# Designing a minibinder against a Chthonomonas lipoprotein-sorting protein

Target, an outer membrane lipoprotein-sorting protein from Chthonomonas: MQKSFQKWLIGGLAASGLVLCISSRAQTATQILNRVIQRYTALHSYEASYLMTEQVGQMGQLQLKMTLKSIPKERKVYVVTEPTGSGTGQLAMGAAFAQTESVSDGKDVYIYYKALNSYMKRSLQDTTTQFGGLGQFAGGIVDINQLKKLGAKLKLLPSSSFAGHPTYVILMTLHAPQPGVPPVSTKIYIDKATYKVLGSVSLVQAQGLAVTTTMKLLSEKLNPDLPESIFHFTPPPGAKEVQGMPGMTTVGPPQIGAPPQNTKP

Starting minibinder, 85 residues: MNLFEIFFEMIRIFDETKDKDKVIEFLDENKEKFSEESFEKIKKRLEEATSDLEVKALLFKFLAELLNSKGLPPPGGFFKIFLFL

The two are predicted to dock like this:
Amino acid sequence: MQKSFQKWLIGGLAASGLVLCISSRAQTATQILNRVIQRYTALHSYEASYLMTEQVGQMGQLQLKMTLKSIPKERKVYVVTEPTGSGTGQLAMGAAFAQTESVSDGKDVYIYYKALNSYMKRSLQDTTTQFGGLGQFAGGIVDINQLKKLGAKLKLLPSSSFAGHPTYVILMTLHAPQPGVPPVSTKIYIDKATYKVLGSVSLVQAQGLAVTTTMKLLSEKLNPDLPESIFHFTPPPGAKEVQGMPGMTTVGPPQIGAPPQNTKP
Amino acid sequence: MNLFEIFFEMIRIFDETKDKDKVIEFLDENKEKFSEESFEKIKKRLEEATSDLEVKALLFKFLAELLNSKGLPPPGGFFKIFLFL
Repeated sequence: MQKSFQKWLIGGLAASGLVLCISSRAQTATQILNRVIQRYTALHSYEASYLMTEQVGQMGQLQLKMTLKSIPKERKVYVVTEPTGSGTGQLAMGAAFAQTESVSDGKDVYIYYKALNSYMKRSLQDTTTQFGGLGQFAGGIVDINQLKKLGAKLKLLPSSSFAGHPTYVILMTLHAPQPGVPPVSTKIYIDKATYKVLGSVSLVQAQGLAVTTTMKLLSEKLNPDLPESIFHFTPPPGAKEVQGMPGMTTVGPPQIGAPPQNTKP
Repeated sequence: MNLFEIFFEMIRIFDETKDKDKVIEFLDENKEKFSEESFEKIKKRLEEATSDLEVKALLFKFLAELLNSKGLPPPGGFFKIFLFL
């Protein structure tokens, strides 16, 4: 009598525990990304810095420090990119063109190229459809339904460590709407404790060339006091407004090939 | 030689010689690899350049433009703000 009673109790607890364990383990990539979005959408202001490494085939590396300051709800953004001096190969010789200062005042976007003392101006409405990697998660508002409409597919990979933190790892494959544009494959590393994006690794391959972009969060400040003046672009002395440099004035290439939305690989 | 290899070689030539006329000579030798429109634009910009910094700037920028034309991420800073908009 005691053996059969004890056996029945153990069996009952195991069955209940199994049901609870199954339901408590089910997180999707979409659910994790929604937690990331929740973390950032409550912010009035945001400041972060990133280390970005760009590998272009066998040309070597360009390494950038990126500094972001934003008021996301007002679509005000200030971004400085600077080469770190740690680039390699032929790509490092072009480091001066990594140095940019970009501003959105909530209406217009200005992109200033320091080495050329020139800038481009674009309407914010004309620029809101760009695809991106990590940056859209870390300092902007992510719309998962919009990402899926743009052809994004999400897969939750096995968890791993990134920069000494346990992370969720989400593989995002993004297909551009334009024909002939290669897909972008991005691994996104999300801190399990905070749901902040710690980094990403993106790969694009075309024409026998691979471009890898690695992005790492260096620091962040939530709701910092930001002077309004940083979101106002003042052209430096002698700066010329261009309709874009031949490769930067268009959505597409500088007439080496079709525009990016129409370029066939 | 594909177009990427051509721009890599143009960068190498300028780094070794500091002579934009040698870069333009190499570009001319590979004219058939470009569309007419791209070739004329590239050559005109190089001919107009007046400093070593400007020549380097143009060569790297043309490489970034070629990458973009093939749907590859251009290196450097232009697209970085669009990541946050």

The site was largely hydrophobic. Binder helix 5 lay against target strands bearing Met66, Val77, Val79 and Ile111, with binder Lys80 forming a salt bridge to target Glu54. Helix 4 met the target helix carrying Phe97, while helices 1 and 3 reached target loops.

All structures here were predicted, and every verdict on binding was computed from their interfaces rather than measured. Each mutant was compared with the baseline, the best design up to that point. Swaps always refer to binder residues.

## Phe4→Trp and Asp15→Gly

These helix 1 swaps were expected to reduce affinity. Trp4 kept target Leu209 but lost Gln207, Gly15 only grazed target Met93, and the binder shifted. Glycine removes a side chain and tends to destabilize helices, which may have contributed.

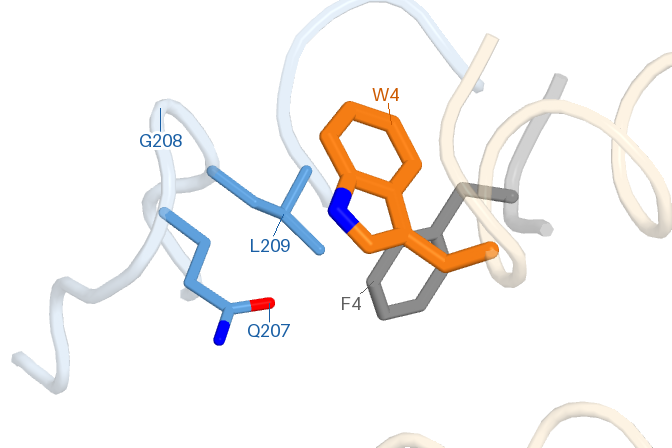
Phe4→Trp beside target Gln207 and Leu209, with the old side chain gray, the new one orange and target residues blue. The close-ups each come from a single predicted structure, whose polar contacts are dashed; a bond that most other predictions lack is treated as absent in the text.

## Leu83→Ile and Leu85→Ala

This C-terminal pair was predicted to be tolerated, but was not kept. Position 83 lost its backbone hydrogen bond to target Gln136, and Ala85 gave up the leucine's contacts with target Val77 and Leu124. New contacts in the shifted pose, including binder Arg12 with target Gln90, may have compensated.

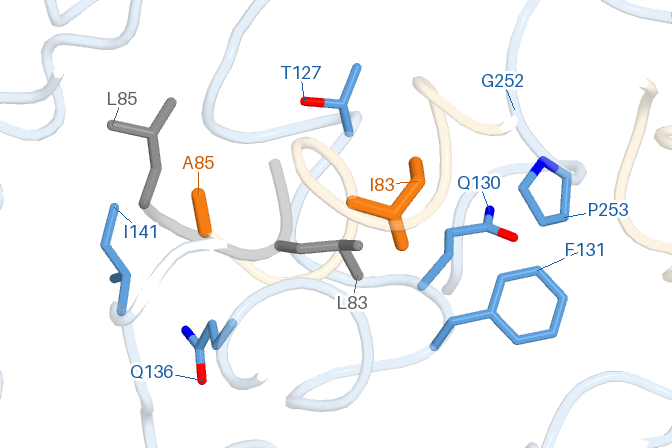
Leu83→Ile and Leu85→Ala near target Gln136 and Ile141, with the old binder overlaid on the new pose.

## Leu67→Pro and Phe82→Trp

Together, these swaps were predicted to be damaging. The binder docked differently: position 67 moved from target Val56 to Met248, and position 82 from target Ile111 and Thr127 to Glu54. Proline may have disturbed helix 4, or tryptophan may have been too bulky for its place in helix 5.

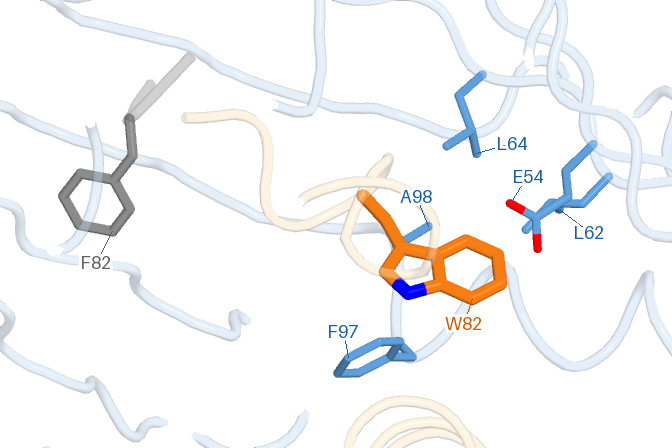
Phe82→Trp near target Glu54 and Phe97, with the old binder overlaid on the new pose.

## Lys41→Ile and Leu63→Arg

This mutant was expected to reduce affinity sharply. Lys41 in helix 3 had touched target Pro246, and Leu63 in helix 4 had rested against target Met59. A charge beside that methionine could be costly, but the mutant could not be placed reliably, so its contacts offered no explanation.

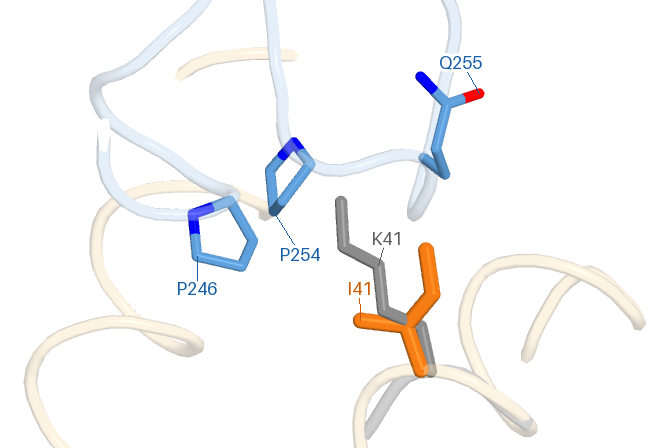
Lys41→Ile near target Pro246, with the mutant overlaid on the earlier pose.

## Phe8→Leu and Phe84→Gln

The prediction was that both swaps together would be tolerated, and the baseline stayed. Leu8 retained target Met59 and added a backbone hydrogen bond to Gln90. Phe84 had occupied a pocket lined by target Tyr50, Met66, Leu68 and Val79, whereas Gln84 hydrogen-bonded to target Gln130. Because the whole pose changed, this did not show that the pocket accepted a polar group.

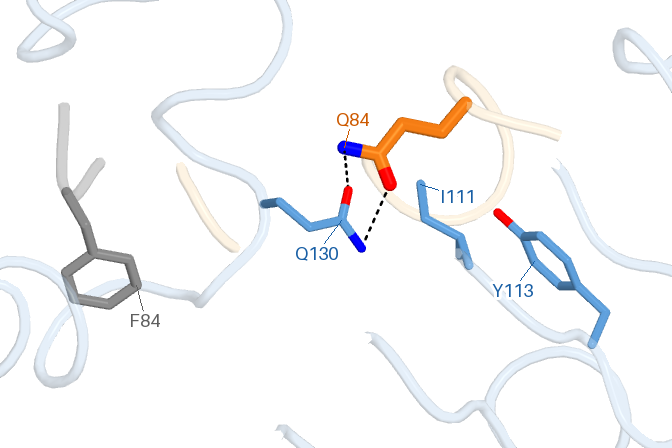
Phe84→Gln near target Gln130, with the old binder overlaid on the new pose.

## Glu37→Gln, Ala57→Val and Glu65→Val

Affinity was expected to fall with these swaps. Position 37 had no lasting target contact either way. In helix 4, Val57 kept target Phe97 but lost Leu116, and Val65 met target Ile256 where glutamate had skimmed Met245. Valine's branched side chain suits helices poorly, which might explain the shift that separated binder Phe60 from target Leu91.

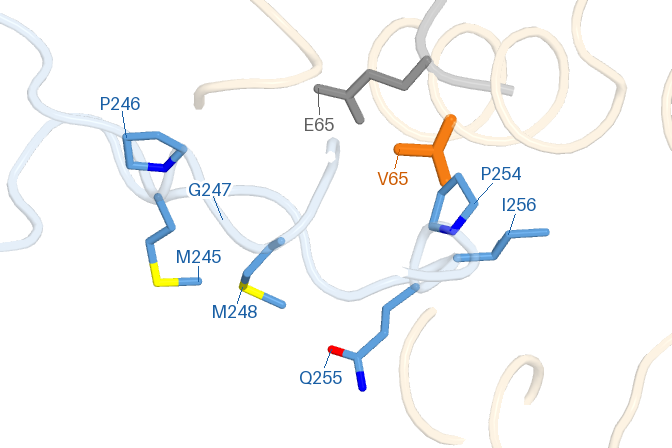
Glu65→Val near target Met245 and Ile256.

## Ser35→Pro and Ile81→Val

This pair was predicted to be advantageous and entered the baseline. Pro35, in a loop, reached target Gly247, where serine had made no stable contact. Val81 stayed against target Val77, Ser102 and Val109, trading Val79 and Val103 for Ile111. A stiffer loop or a better fit against the strands could have helped.

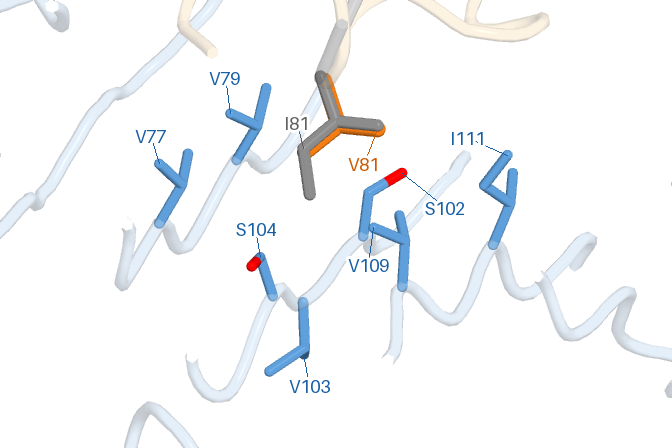
Ile81→Val among target Val77, Ser102, Val109 and Ile111.

## Ser38→Ala and Phe84→Leu

These swaps were predicted to be severely damaging. Ala38 touched target Met248 but lacked the hydroxyl that had bonded to the backbone of target Pro246. Leu84 left the hydrophobic pocket and formed a backbone hydrogen bond with target Gly140. The salt bridge to target Glu54 also broke, suggesting a wider disturbance of helix 5.

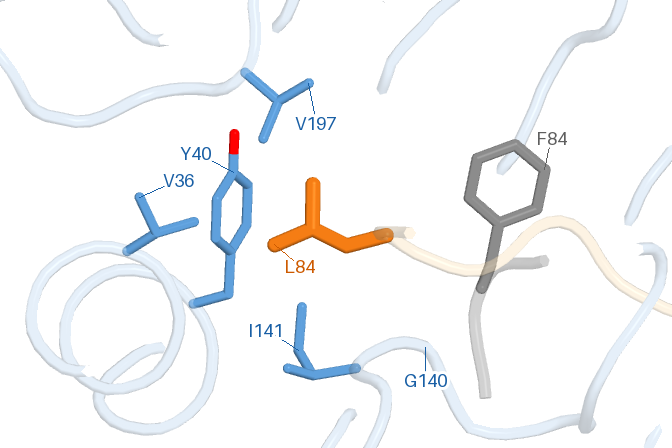
Phe84→Leu near target Gly140 and Ile141, with the old binder overlaid on the new pose.

## Phe79→Tyr and Lys80→Arg

Predicted affinity was essentially unchanged by these helix 5 swaps, and they were set aside. Tyr79 kept target Ile111 but lost Met120. Arg80 lost target Thr81 while preserving the Glu54 salt bridge and the contacts with Met52 and Met66. Like lysine, arginine offers a nonpolar stem and a positive tip.

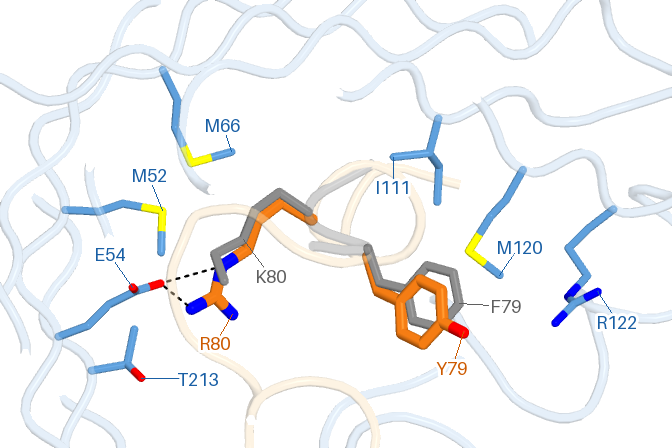
Phe79→Tyr and Lys80→Arg near target Glu54, Met66 and Ile111.

## Lys41→Tyr, Lys61→Phe and Phe79→Tyr

This mutant was expected to enhance affinity and became the baseline. Tyr41 added target Met245 to its Pro246 contact. In helix 4, Lys61 had touched target Phe97, but Phe61 also reached Tyr113, Leu116 and Met120, a hydrophobic patch suited to a ring. Tyr79 kept target Ile111 and exchanged Met120 for Ala258. Its earlier neutral showing hinted that the lysine replacements mattered more, though neither was tested alone.

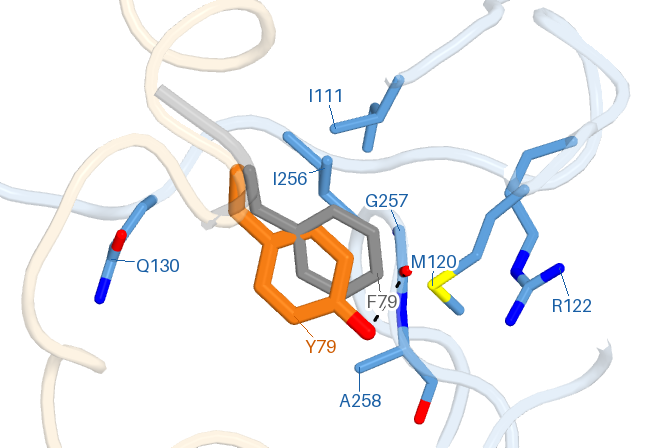
Phe79→Tyr near target Ile111, Met120 and Ala258.

## Leu53→Tyr and Phe84→Leu

A loss of affinity was expected from this pair. Position 53 in helix 4 moved from target Ala96 to Ala115 as the binder shifted. Leu84 again left the pocket, this time for target Gln136, suggesting that it could not substitute for the broad aromatic ring.

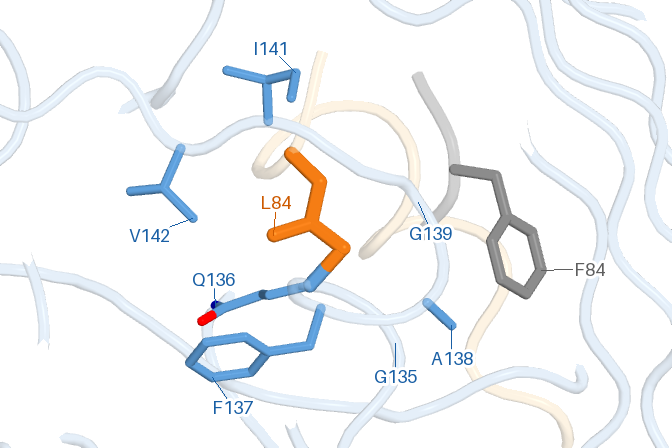
Phe84→Leu near target Gln136, with the old binder overlaid on the new pose.

## Phe82→Leu and Leu83→Glu

These swaps were predicted to be tolerated, leaving the baseline in place. Leu82 abandoned target Val109, Ile111 and Thr127 for Gln130, with which it made a backbone hydrogen bond. Glu83 retained the backbone bond to target Gln136 and touched Gly132 and Gly135. These gains may have offset the losses, which included the salt bridge to target Glu54.

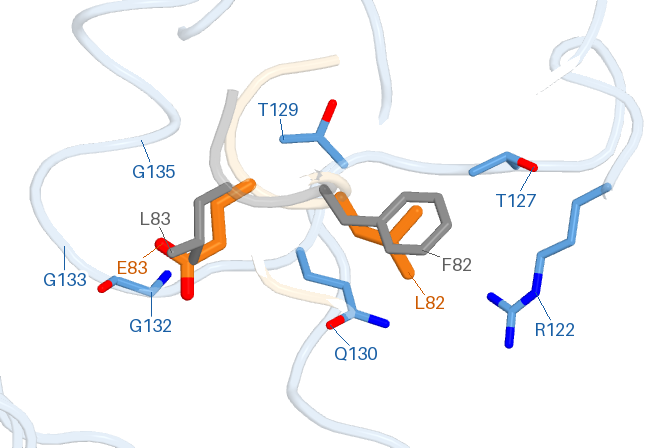
Phe82→Leu and Leu83→Glu near target Gln130, Gly132 and Gly135.

## Leu66→Ala and Pro75→Gly

The combination was predicted to be damaging. Ala66 only brushed target Met248, which leucine had rested against. Gly75 gained a backbone hydrogen bond to target Glu54, yet the binder shifted and its Phe61 lost target Tyr113. Less hydrophobic surface on helix 4 and a looser loop before helix 5 were both plausible costs.

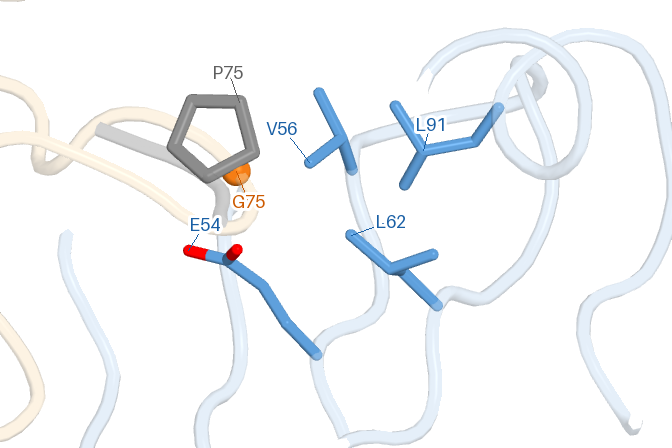
Pro75→Gly near target Glu54 and Val56.

## Phe60→Leu, Pro73→Gln and Phe84→Ile

These swaps were expected to reduce affinity greatly. In a shifted pose, Leu60 lost target Leu91 and Met93, and Gln73 largely gave up the proline's hold on target Val204 and Val211. Ile84 kept target Val77 and Val79 but missed Tyr50, Met66 and Leu68. Hydrophobic contact thinned at every swapped position, so no single swap could be blamed.

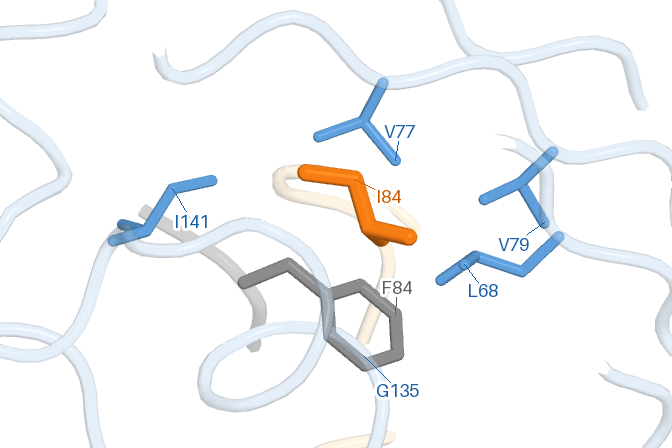
Phe84→Ile near target Leu68, Val77 and Val79, with the old binder overlaid on the new pose.

## Phe78→Ala and Lys80→Arg

This pair was predicted to be advantageous and was carried forward. Ala78 kept target Tyr113 and exchanged Phe97 for Thr100. Arg80 preserved the salt bridge and added a hydrogen bond to target Thr213, while the backbone of binder Gly77 bonded to target Glu54. Arginine had brought no gain in its earlier setting, so removing the ring at 78 may have let helix 5 settle differently.

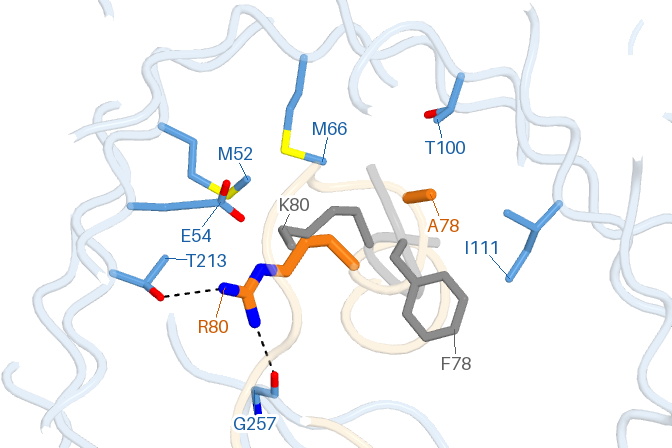
Phe78→Ala and Lys80→Arg near target Glu54, Thr100 and Thr213.

## Pro74→Ser and Phe82→Leu

Here the swaps were expected to reduce affinity. Loop position 74 touched the target only lightly before and after. Phe82 had lain among target Val109, Ile111, Thr127, Pro259 and Pro260, but Leu82 found no lasting partner in the shifted pose. The compensating contacts seen when Leu82 accompanied Glu83 were absent, and serine may also have loosened the loop.

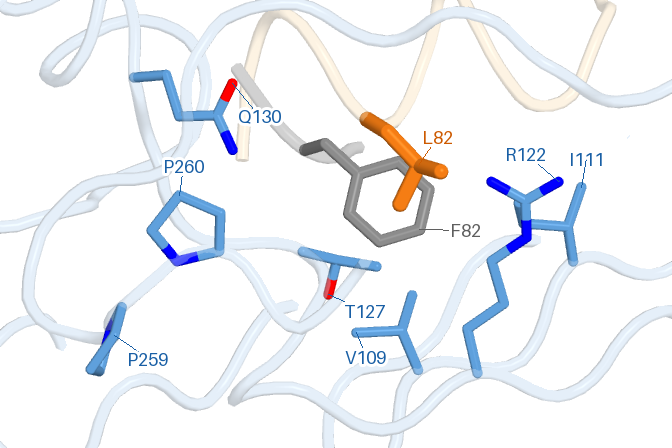
Phe82→Leu near target Ile111, Thr127 and Pro259.

## Leu53→Tyr, Lys56→Met and Phe84→Leu

This mutant was predicted to be damaging. Tyr53 kept target Ala96, added Ala115 and hydrogen-bonded to Gln99, while Met56 touched target Met93 as lysine had. Leu84 made no persistent target contact, and helix 1 lost contacts too. The vacated pocket was a likely cost, although the swap at 84 was never isolated.

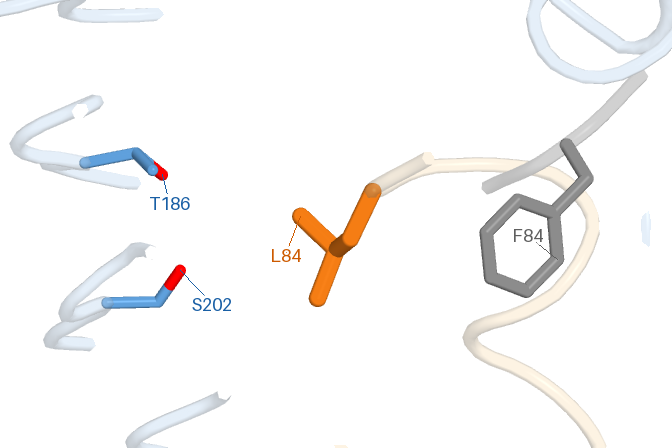
Phe84→Leu near target Thr186 and Ser202, with the old binder overlaid on the new pose.

## The resulting design

The best design carried Ser35→Pro, Lys41→Tyr, Lys61→Phe, Phe78→Ala, Phe79→Tyr, Lys80→Arg and Ile81→Val. It was expected to enhance affinity greatly over the start, and its interface was predicted with confidence.

Final sequence: MNLFEIFFEMIRIFDETKDKDKVIEFLDENKEKFPEESFEYIKKRLEEATSDLEVKALLFFFLAELLNSKGLPPPGGAYRVFLFL

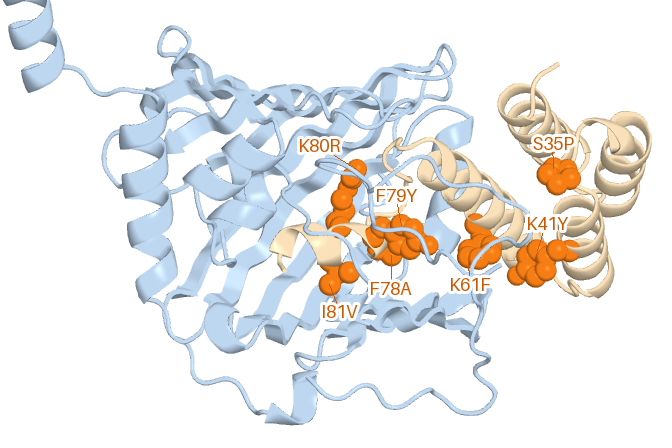
The final complex, with the target pale blue, the binder pale orange and the changed side chains as orange spheres.

## What this target wants from a binder

The predictions favored a hydrophobic helix 5 against the target's strands, with phenylalanine at binder position 84 in the Tyr50 pocket and at 82 beside target Ile111. Small side chains suited 78 and 81, and a long, positive one at 80 paired with target Glu54. On helix 4, rings at 60 and 61 covered the surface around target Phe97. Binder Pro35, Ser38 and Tyr41 engaged the target loop around Pro246.

Mutants with leucine or isoleucine at 84 were always predicted to be worse. So were those that replaced prolines 73 to 75, put proline into helix 4 or placed arginine at 63. Because swaps always came in groups, these preferences remained inferences about individual positions.